# Nanobody edits against an anti-sigma factor antagonist

The target was an anti-sigma factor antagonist from the Bacteroidota/Chlorobiota group.

Target sequence: MYFTINAEDNKYFIMCEGSLNAASVEEFRNTVEPFINEFRAPIVIDLDKVDYVSSAGIRAFLLLFRAAMAKAPQTGLHFMDMVTLANISPQVQQILDISGLSDSLKQWNEERNPQG

Starting nanobody, numbered sequentially along the chain: EVQLLESGGGLVQPGGSLRLSCAASGRSISNLDVGWFRQAPGKGREFVATIRASGLITYYGDSVKGRFTISRDNSKNTAYLQMNSLRAEDTAVYYCAAALNVDVDVDDSEVYMYWGQGTQVTVSS

The two are predicted to dock like this:
């Protein structure tokens, strides 16, 4: 798996390329989680070039959001404002839908921005 | 944010029964998986049971299968652990935990985002 990191508009853009699976999940976590644990600015995980996400990859996303939840009190941000998954391909989006992660993220977004 | 509060722990004789409750507040648990973990003195945290958000799918640790039953009542925002045929080895602090209803292994404590403070269960003759 390959990563390109750019800082722009007070955000970090982490472009991911390849498959997020049991063989690559440790590298993904080691690359991305430090940006949350040593939080300086929101991160955008760009999945445009990610062609597959396994159950190990789904777990890695959950643990990333859990790390954001733990750090959020120190940042003054809601944890959903600290981490964004972006540019998700149709096939990866279907995986997120089937796993239930899409529904969980939608619920968290609604709680952050209630339609009032 | 979900706040979890366990109750129903106590002292019981071997062969006895207890029912633990996990009352949730702050958010409905209707979209969450709810589980129980336990930790005996000097041991790591052990998976006990989890019930999926739907209420239709349950998982049990091998050491409690057939003796413990997990259930939920979303109208009371509460989950329950019925513990029957208790043994000395069941002595532990029991923790309620909640996770997003996502297709991951539920026996992994790392996927649980909300935790209660625990309730002591002691099985002693």
């Amino acid at each position: 798996m390959y990563f390109t990191i750019n800082a722009e508009d007070n955000k970090y853009f982490i472009m991911c390329e390849g498959s997020l699976n049991a063989a690559s999940v440790e590298e993904f976590r080691n690359t991305v989680e430090p940006f949350i644990n040593e939080f300086r600015a929101p991160i955008v995980i760009d999945l445009d070039k990610v062609d597959y996400v396994s159950s190990a990859g789904i777990r890695a996303f959950l643990l990333l959001f859990r790390a954001a939840m733990a750090k959020a009190p120190q940042t003054g941000l809601h944890f959903m404002d600290m981490v964004t998954l972006a540019n998700i391909s149709p096939q990866v989006q279907q995986i997120l839908d089937i796993s239930g992660l899409s529904d969980s993220l939608k619920q968290w977004n609604e709680e952050r921005n209630p339609q009032g | 944010e979900v706040q979890l509060l366990e109750s129903g722990g106590g002292l019981v004789q071997p062969g006895g029964s207890l029912r633990l409750s996990c009352a949730a507040s702050g958010r409905s648990i209707s979209n969450l998986d709810v589980g129980w973990f336990r930790q005996a003195p000097g041991k790591g945290r052990e998976f006990v049971a989890t019930i999926r958000a739907s209420g239709l799918i349950t998982y049990y640790g091998d050491s409690v299968k057939g003796r413990f039953t997990i259930s939920r009542d979303n109208s009371k925002n509460t989950a329950y652990l019925q513990m029957n045929s208790l043994r000395a080895e069941d002595t532990a602090v029991y923790y309620c935990a909640a996770a997003l209803n996502v297709d991951v292994d539920v026996d992994d404590s790392e996927v649980y985002m909300y935790w209660g403070q625990g309730t002591q269960v002691t099985v002693s003759s």

All structures and effects described here came from computation, and none was measured by experiment.

## Trial 1: valine 102 to histidine

With valine 102 changed to histidine, predicted binding was poorer than for the parent, the best design so far. Val102, in the binder's CDR3 loop, had rested against target Leu62, Ser99 and Leu101. The variant could not be placed reliably, but a larger, polar ring probably suited this leucine-lined patch poorly.

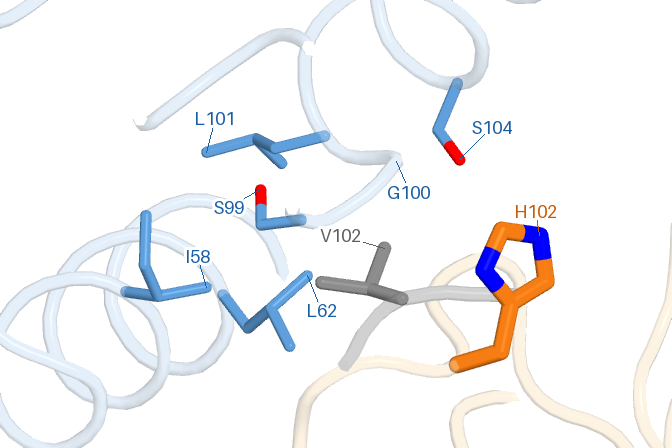
Valine 102 to histidine laid onto the parent's pose, with the old side chain gray, the new one orange and target residues, including Leu62, Ser99 and Leu101, blue. Throughout, dashed lines are the polar contacts of just the one model drawn; some don't hold up in repeat predictions, and the text doesn't count them.

## Trial 2: asparagine 101 to glutamate

Changing asparagine 101 to glutamate weakened predicted binding. This CDR3 residue had only brushed target Ser99, Gly100 and Ser104. The variant had no dependable pose, and those faint contacts did not explain the loss.

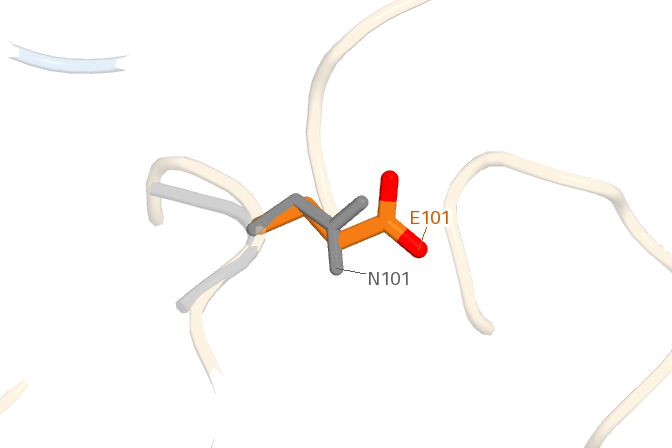
Asparagine 101 to glutamate, with no target residue near enough to show.

## Trial 3: aspartate 103 to glutamate

Relative to the parent, aspartate 103 to glutamate neither raised nor lowered the computed affinity appreciably. Binder Asp103, in CDR3, had touched target Ser99 and shared a backbone-to-backbone hydrogen bond with it. Such a bond could plausibly survive a longer side chain, although the variant's placement was too uncertain to confirm this. The parent was kept.

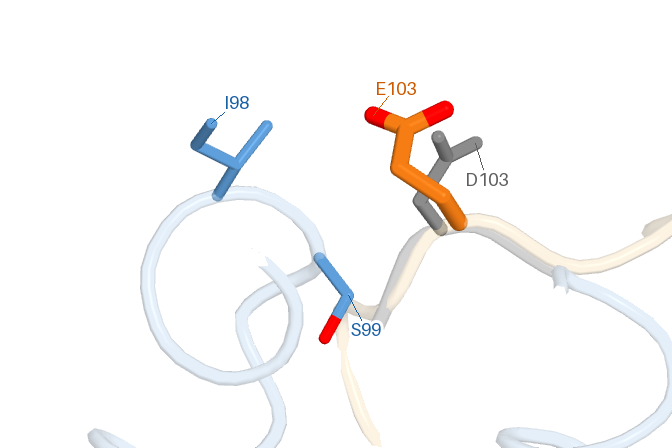
Aspartate 103 to glutamate beside target Ile98 and Ser99.

## Trial 4: valine 102 to isoleucine

Modelled engagement of the target persisted about unchanged with valine 102 to isoleucine. Ile102 kept the contacts with target Leu62, Ser99 and Leu101 and added Gly100, while binder Val104 lost touch with Leu62. The site seemed to tolerate another branched hydrophobic residue, with gain and loss perhaps cancelling. The edit was not carried forward.

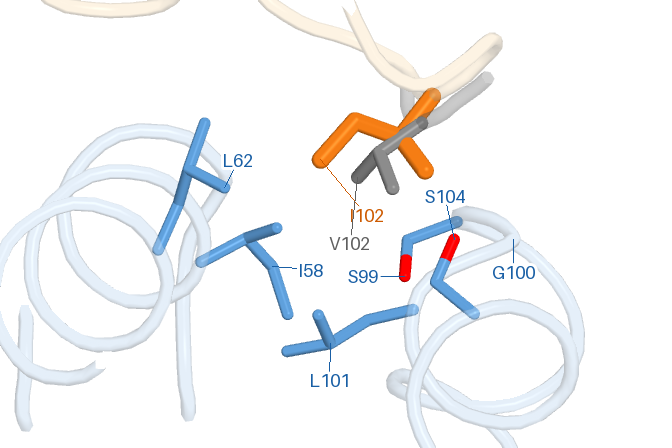
Valine 102 to isoleucine among target Leu62, Ser99, Gly100 and Leu101.

## Trial 5: aspartate 108 to asparagine

The binder carrying aspartate 108 to asparagine was predicted to bind more weakly than the parent. Asp108, in CDR3, had formed a salt bridge with target Arg59. No trustworthy pose emerged for the variant, but asparagine is similar in size and neutral, which pointed to the missing charge as the cause.

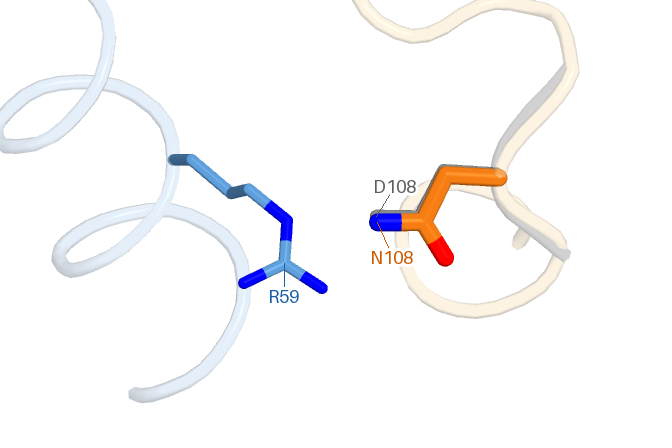
Aspartate 108 to asparagine, laid onto the parent's pose next to target Arg59.

## Trial 6: methionine 113 to phenylalanine

The methionine 113 to phenylalanine variant was expected to bind far better and became the parent. Met113, in CDR3, had lain against target Leu62, Met69 and Trp108. Phe113 kept those partners and also reached target Phe65 and Arg66. Its broad, rigid ring probably covered this largely hydrophobic helical surface more fully than the flexible methionine had.

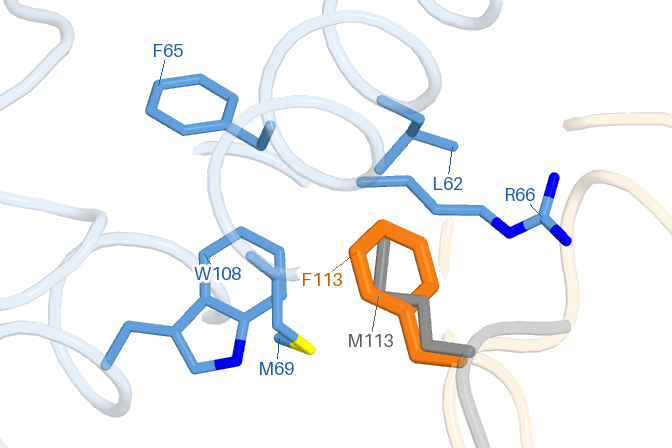
Methionine 113 to phenylalanine with target Leu62, Phe65, Arg66, Met69 and Trp108.

## Trial 7: arginine 27 to methionine

When arginine 27 was changed to methionine, predicted binding was poorer. Arg27, in CDR1, had made a salt bridge with target Glu111 and a hydrogen bond to Gln107. Met27 only grazed target Trp108 and Glu111. Binder Leu100 gained contact with target Leu62, but this apparently did not make up for the lost polar interactions.

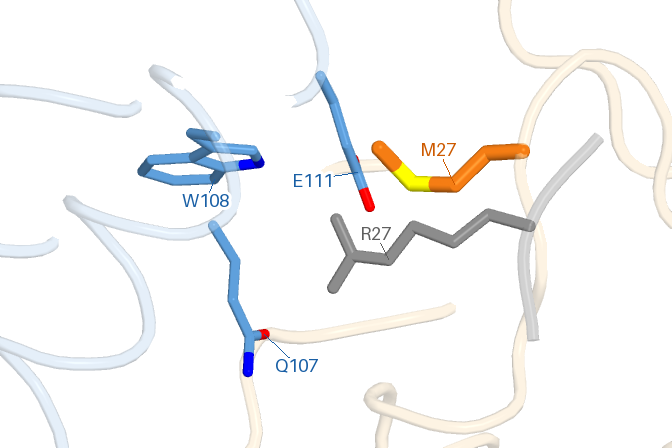
Arginine 27 to methionine near target Gln107, Trp108 and Glu111.

## Trial 8: aspartate 108 to glutamate

Changing aspartate 108 to glutamate left predicted binding essentially unchanged, and the parent was kept. Both acids formed the salt bridge with target Arg59. Together with the asparagine result, this suggested that negative charge mattered more here than side-chain length.

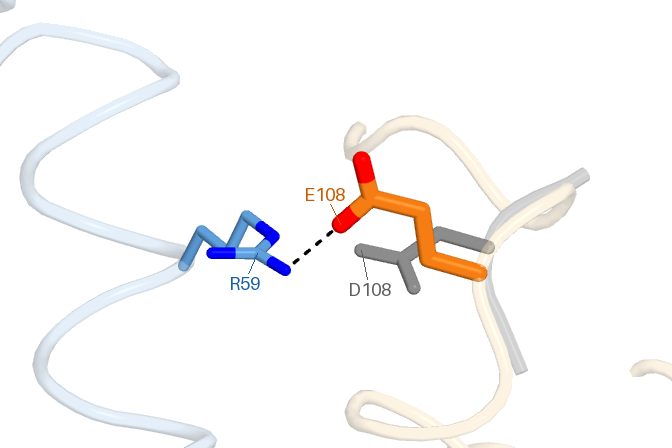
Aspartate 108 to glutamate beside target Arg59.

## Trial 9: valine 104 to methionine

Relative to the parent, valine 104 to methionine greatly lowered the computed affinity. Both side chains at this CDR3 position touched target Ile58, Arg59 and Leu62, but in the variant binder Val102 lost its contact with target Leu101. The longer methionine found no new partner and may have displaced the neighbouring stretch of loop.

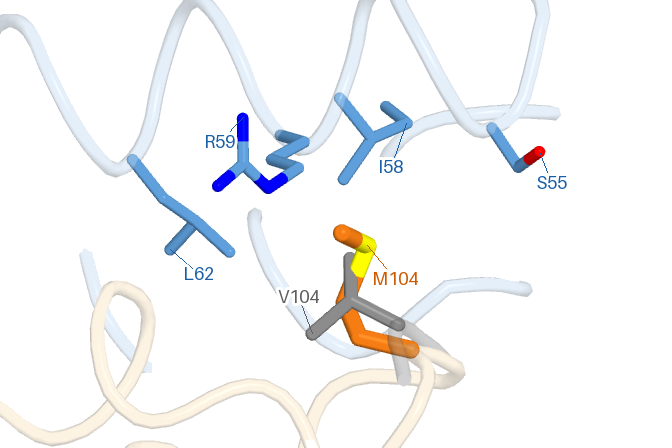
Valine 104 to methionine with target Ser55, Ile58, Arg59 and Leu62.

## Trial 10: valine 111 to glutamine

Modelled engagement waned sharply with valine 111 to glutamine. Val111, in CDR3, had leaned on target Arg59, and the variant gave no reliable arrangement to compare. A compact nonpolar residue may have seated the loop in a way that a longer, polar one could not.

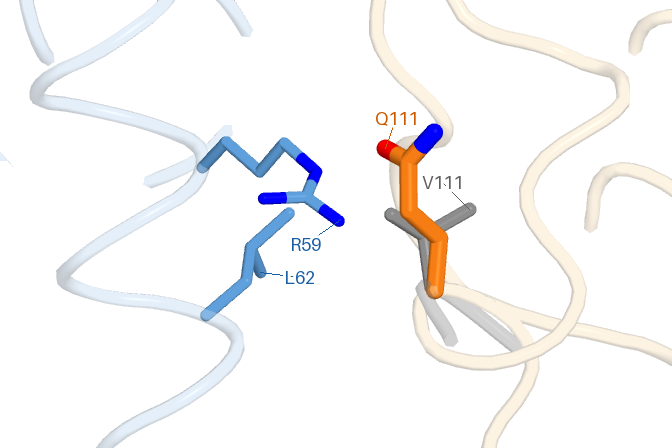
Valine 111 to glutamine, laid onto the parent's pose near target Arg59 and Leu62.

## Trial 11: glutamate 110 to leucine

The binder carrying glutamate 110 to leucine was predicted to bind more weakly than the parent. Glu110, in CDR3, had formed a salt bridge with target Arg59 and a backbone hydrogen bond to Arg66. Leucine kept only the backbone bond, so the lost charge pairing was the likely cost.

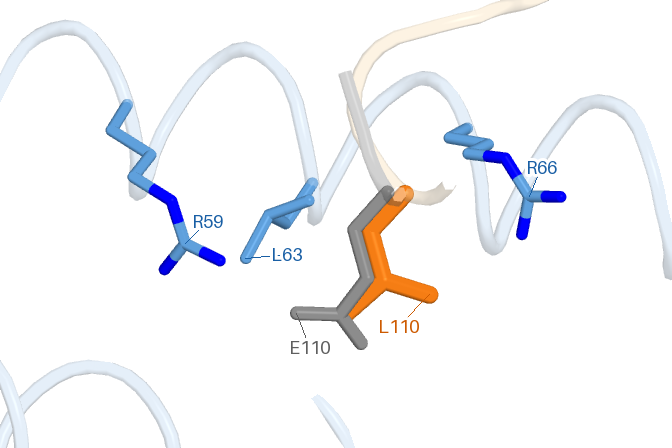
Glutamate 110 to leucine with target Arg59, Leu63 and Arg66.

## Trial 12: phenylalanine 113 to tyrosine

The phenylalanine 113 to tyrosine variant was expected to bind far worse. Phe113 had nestled among target Leu62, Phe65, Arg66, Met69 and Trp108, whereas the variant's position was uncertain. Tyrosine adds only a hydroxyl, which may have been crowded or buried without a hydrogen-bonding partner.

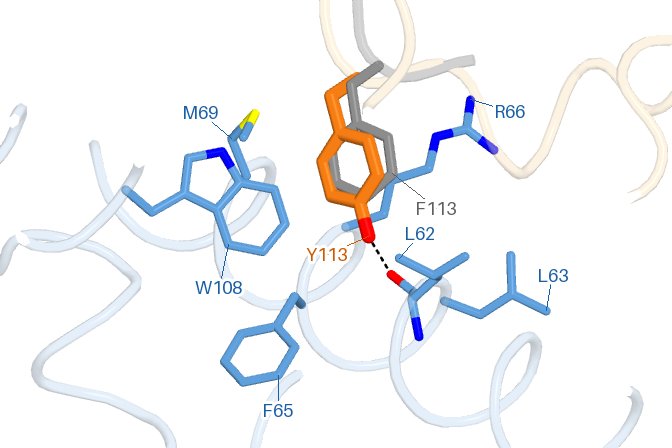
Phenylalanine 113 to tyrosine among target Leu62, Phe65, Arg66, Met69 and Trp108.

## Trial 13: leucine 100 to glutamine

With leucine 100 changed to glutamine, predicted binding was much poorer. Leu100, in CDR3, had sat against target Ser104 and Trp108. The variant could not be positioned with confidence, but a polar amide was probably a poor substitute for leucine beside the target's aromatic ring.

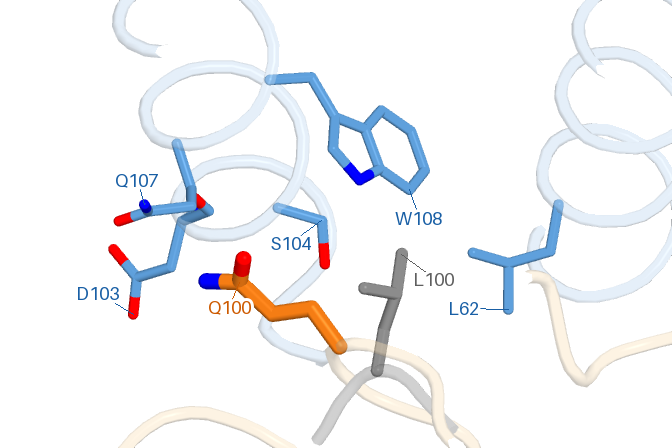
Leucine 100 to glutamine near target Leu62, Ser104, Gln107 and Trp108.

## Trial 14: leucine 100 to tryptophan

Changing leucine 100 to tryptophan strengthened predicted binding, and this variant became the parent. Trp100 retained target Ser104 and Trp108 and extended to Leu62, Phe65, Met69, Phe79, Leu101 and Leu105. The large indole appeared to fill a hydrophobic pocket between helices that leucine had only partly occupied.

Other contacts shifted too. Binder Arg27 gained target Trp108 while binder Phe113 lost it, and binder Val111 gained target Leu62 while binder Val102 lost it.

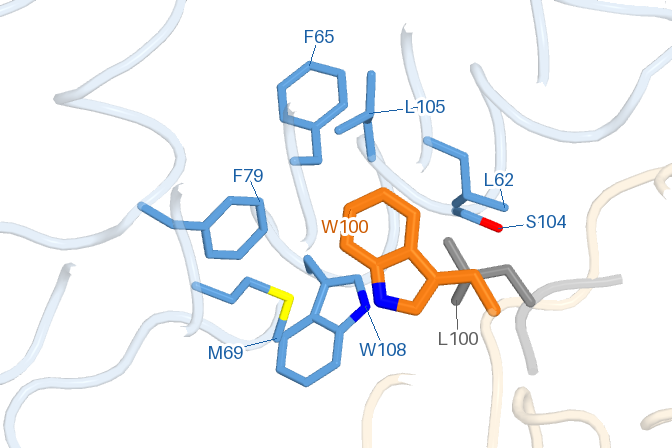
Leucine 100 to tryptophan with target Leu62, Phe65, Met69, Phe79, Ser104, Leu105 and Trp108.

## Trial 15: tyrosine 114 to asparagine

Relative to the parent, tyrosine 114 to asparagine greatly raised the computed affinity, and the edit was carried forward. Tyr114, in CDR3, had touched target Met69, whereas Asn114 made no lasting contact with the target. Binder Phe113 regained target Trp108 and gave up Leu62. Removing a bulky neighbour may have let the binder's aromatic rings settle better, although the contacts alone did not explain so large a gain.

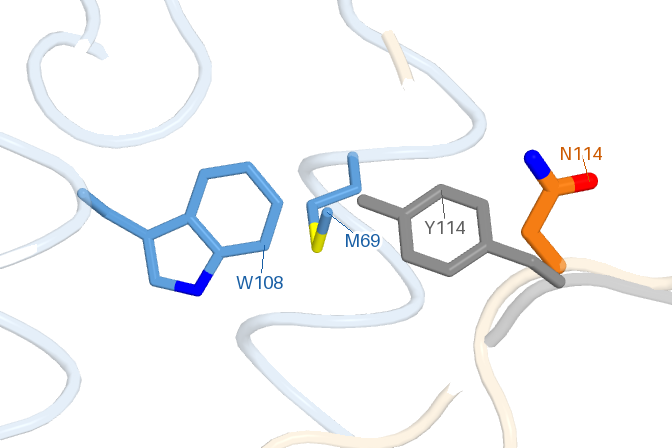
Tyrosine 114 to asparagine near target Met69 and Trp108.

## Trial 16: aspartate 103 to alanine

Modelled engagement waned with aspartate 103 to alanine. Ala103 preserved both the backbone hydrogen bond and the contact with target Ser99, while target Leu62 traded binder Val111 for Val102. These changes offered no clear cause. Since glutamate had been tolerated in an earlier parent, an acidic side chain may have helped through longer-range electrostatics or the shape of the loop.

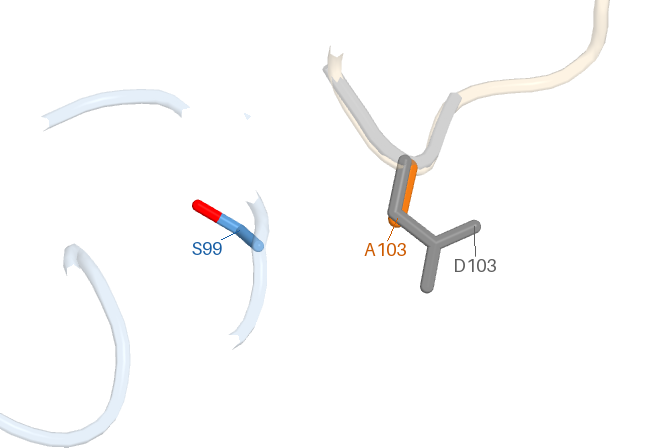
Aspartate 103 to alanine beside target Ser99.

## Trial 17: tyrosine 112 to histidine

The binder carrying tyrosine 112 to histidine was predicted to bind far more weakly than the parent. Either residue at this CDR3 position only skimmed target Arg66, but in the variant binder Val104 lost contact with target Arg59. Tyr112 may therefore have acted indirectly, by supporting the loop's conformation.

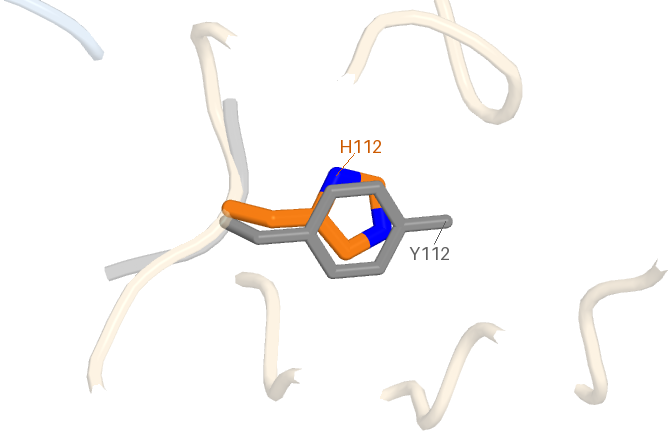
Tyrosine 112 to histidine, with no target residue near enough to show.

## The final design and what the predictions favored

The best design combined methionine 113 to phenylalanine, leucine 100 to tryptophan and tyrosine 114 to asparagine. It was predicted to bind far better than the starting nanobody, and its interface was modelled with confidence.

Final sequence: EVQLLESGGGLVQPGGSLRLSCAASGRSISNLDVGWFRQAPGKGREFVATIRASGLITYYGDSVKGRFTISRDNSKNTAYLQMNSLRAEDTAVYYCAAAWNVDVDVDDSEVYFNWGQGTQVTVSS

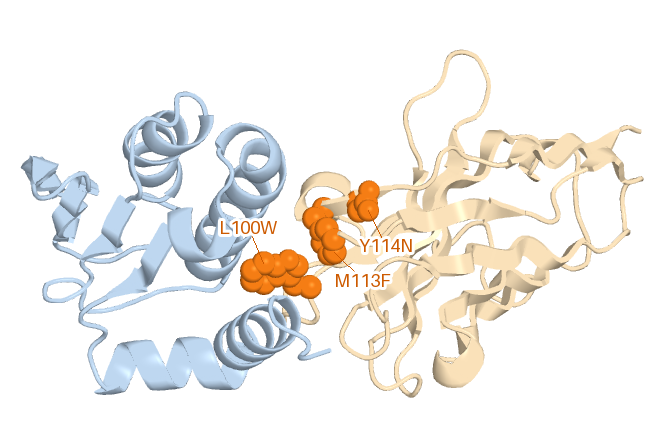
The whole final complex, with the target pale blue, the binder pale orange and the side chains that differ from the start as orange spheres.

The predictions favored a CDR3 that set aromatic rings against the target's hydrophobic helical surface around Phe65, Met69 and Trp108, with tryptophan at binder position 100 and phenylalanine at 113. Beside that pair, asparagine was preferred to tyrosine at 114. Compact hydrophobic residues suited the region around target Leu62 and Leu101: valine or isoleucine at binder position 102, and valine at 104 and 111.

Around this core, the predictions favored complementary charges, with acids at binder positions 108 and 110 facing target Arg59, and binder Arg27 facing target Glu111. They also favored an acid at binder position 103, whose backbone bonded to target Ser99, and keeping binder Asn101 and Tyr112, although both had made little contact when edited. In the final design, Asn101 formed a backbone hydrogen bond to target Ser104.

The binder changes to avoid, by these predictions, were polar replacements at 100, 102 and 111, a hydroxyl on the ring at 113, the longer methionine at 104, and any edit that removed a salt bridge.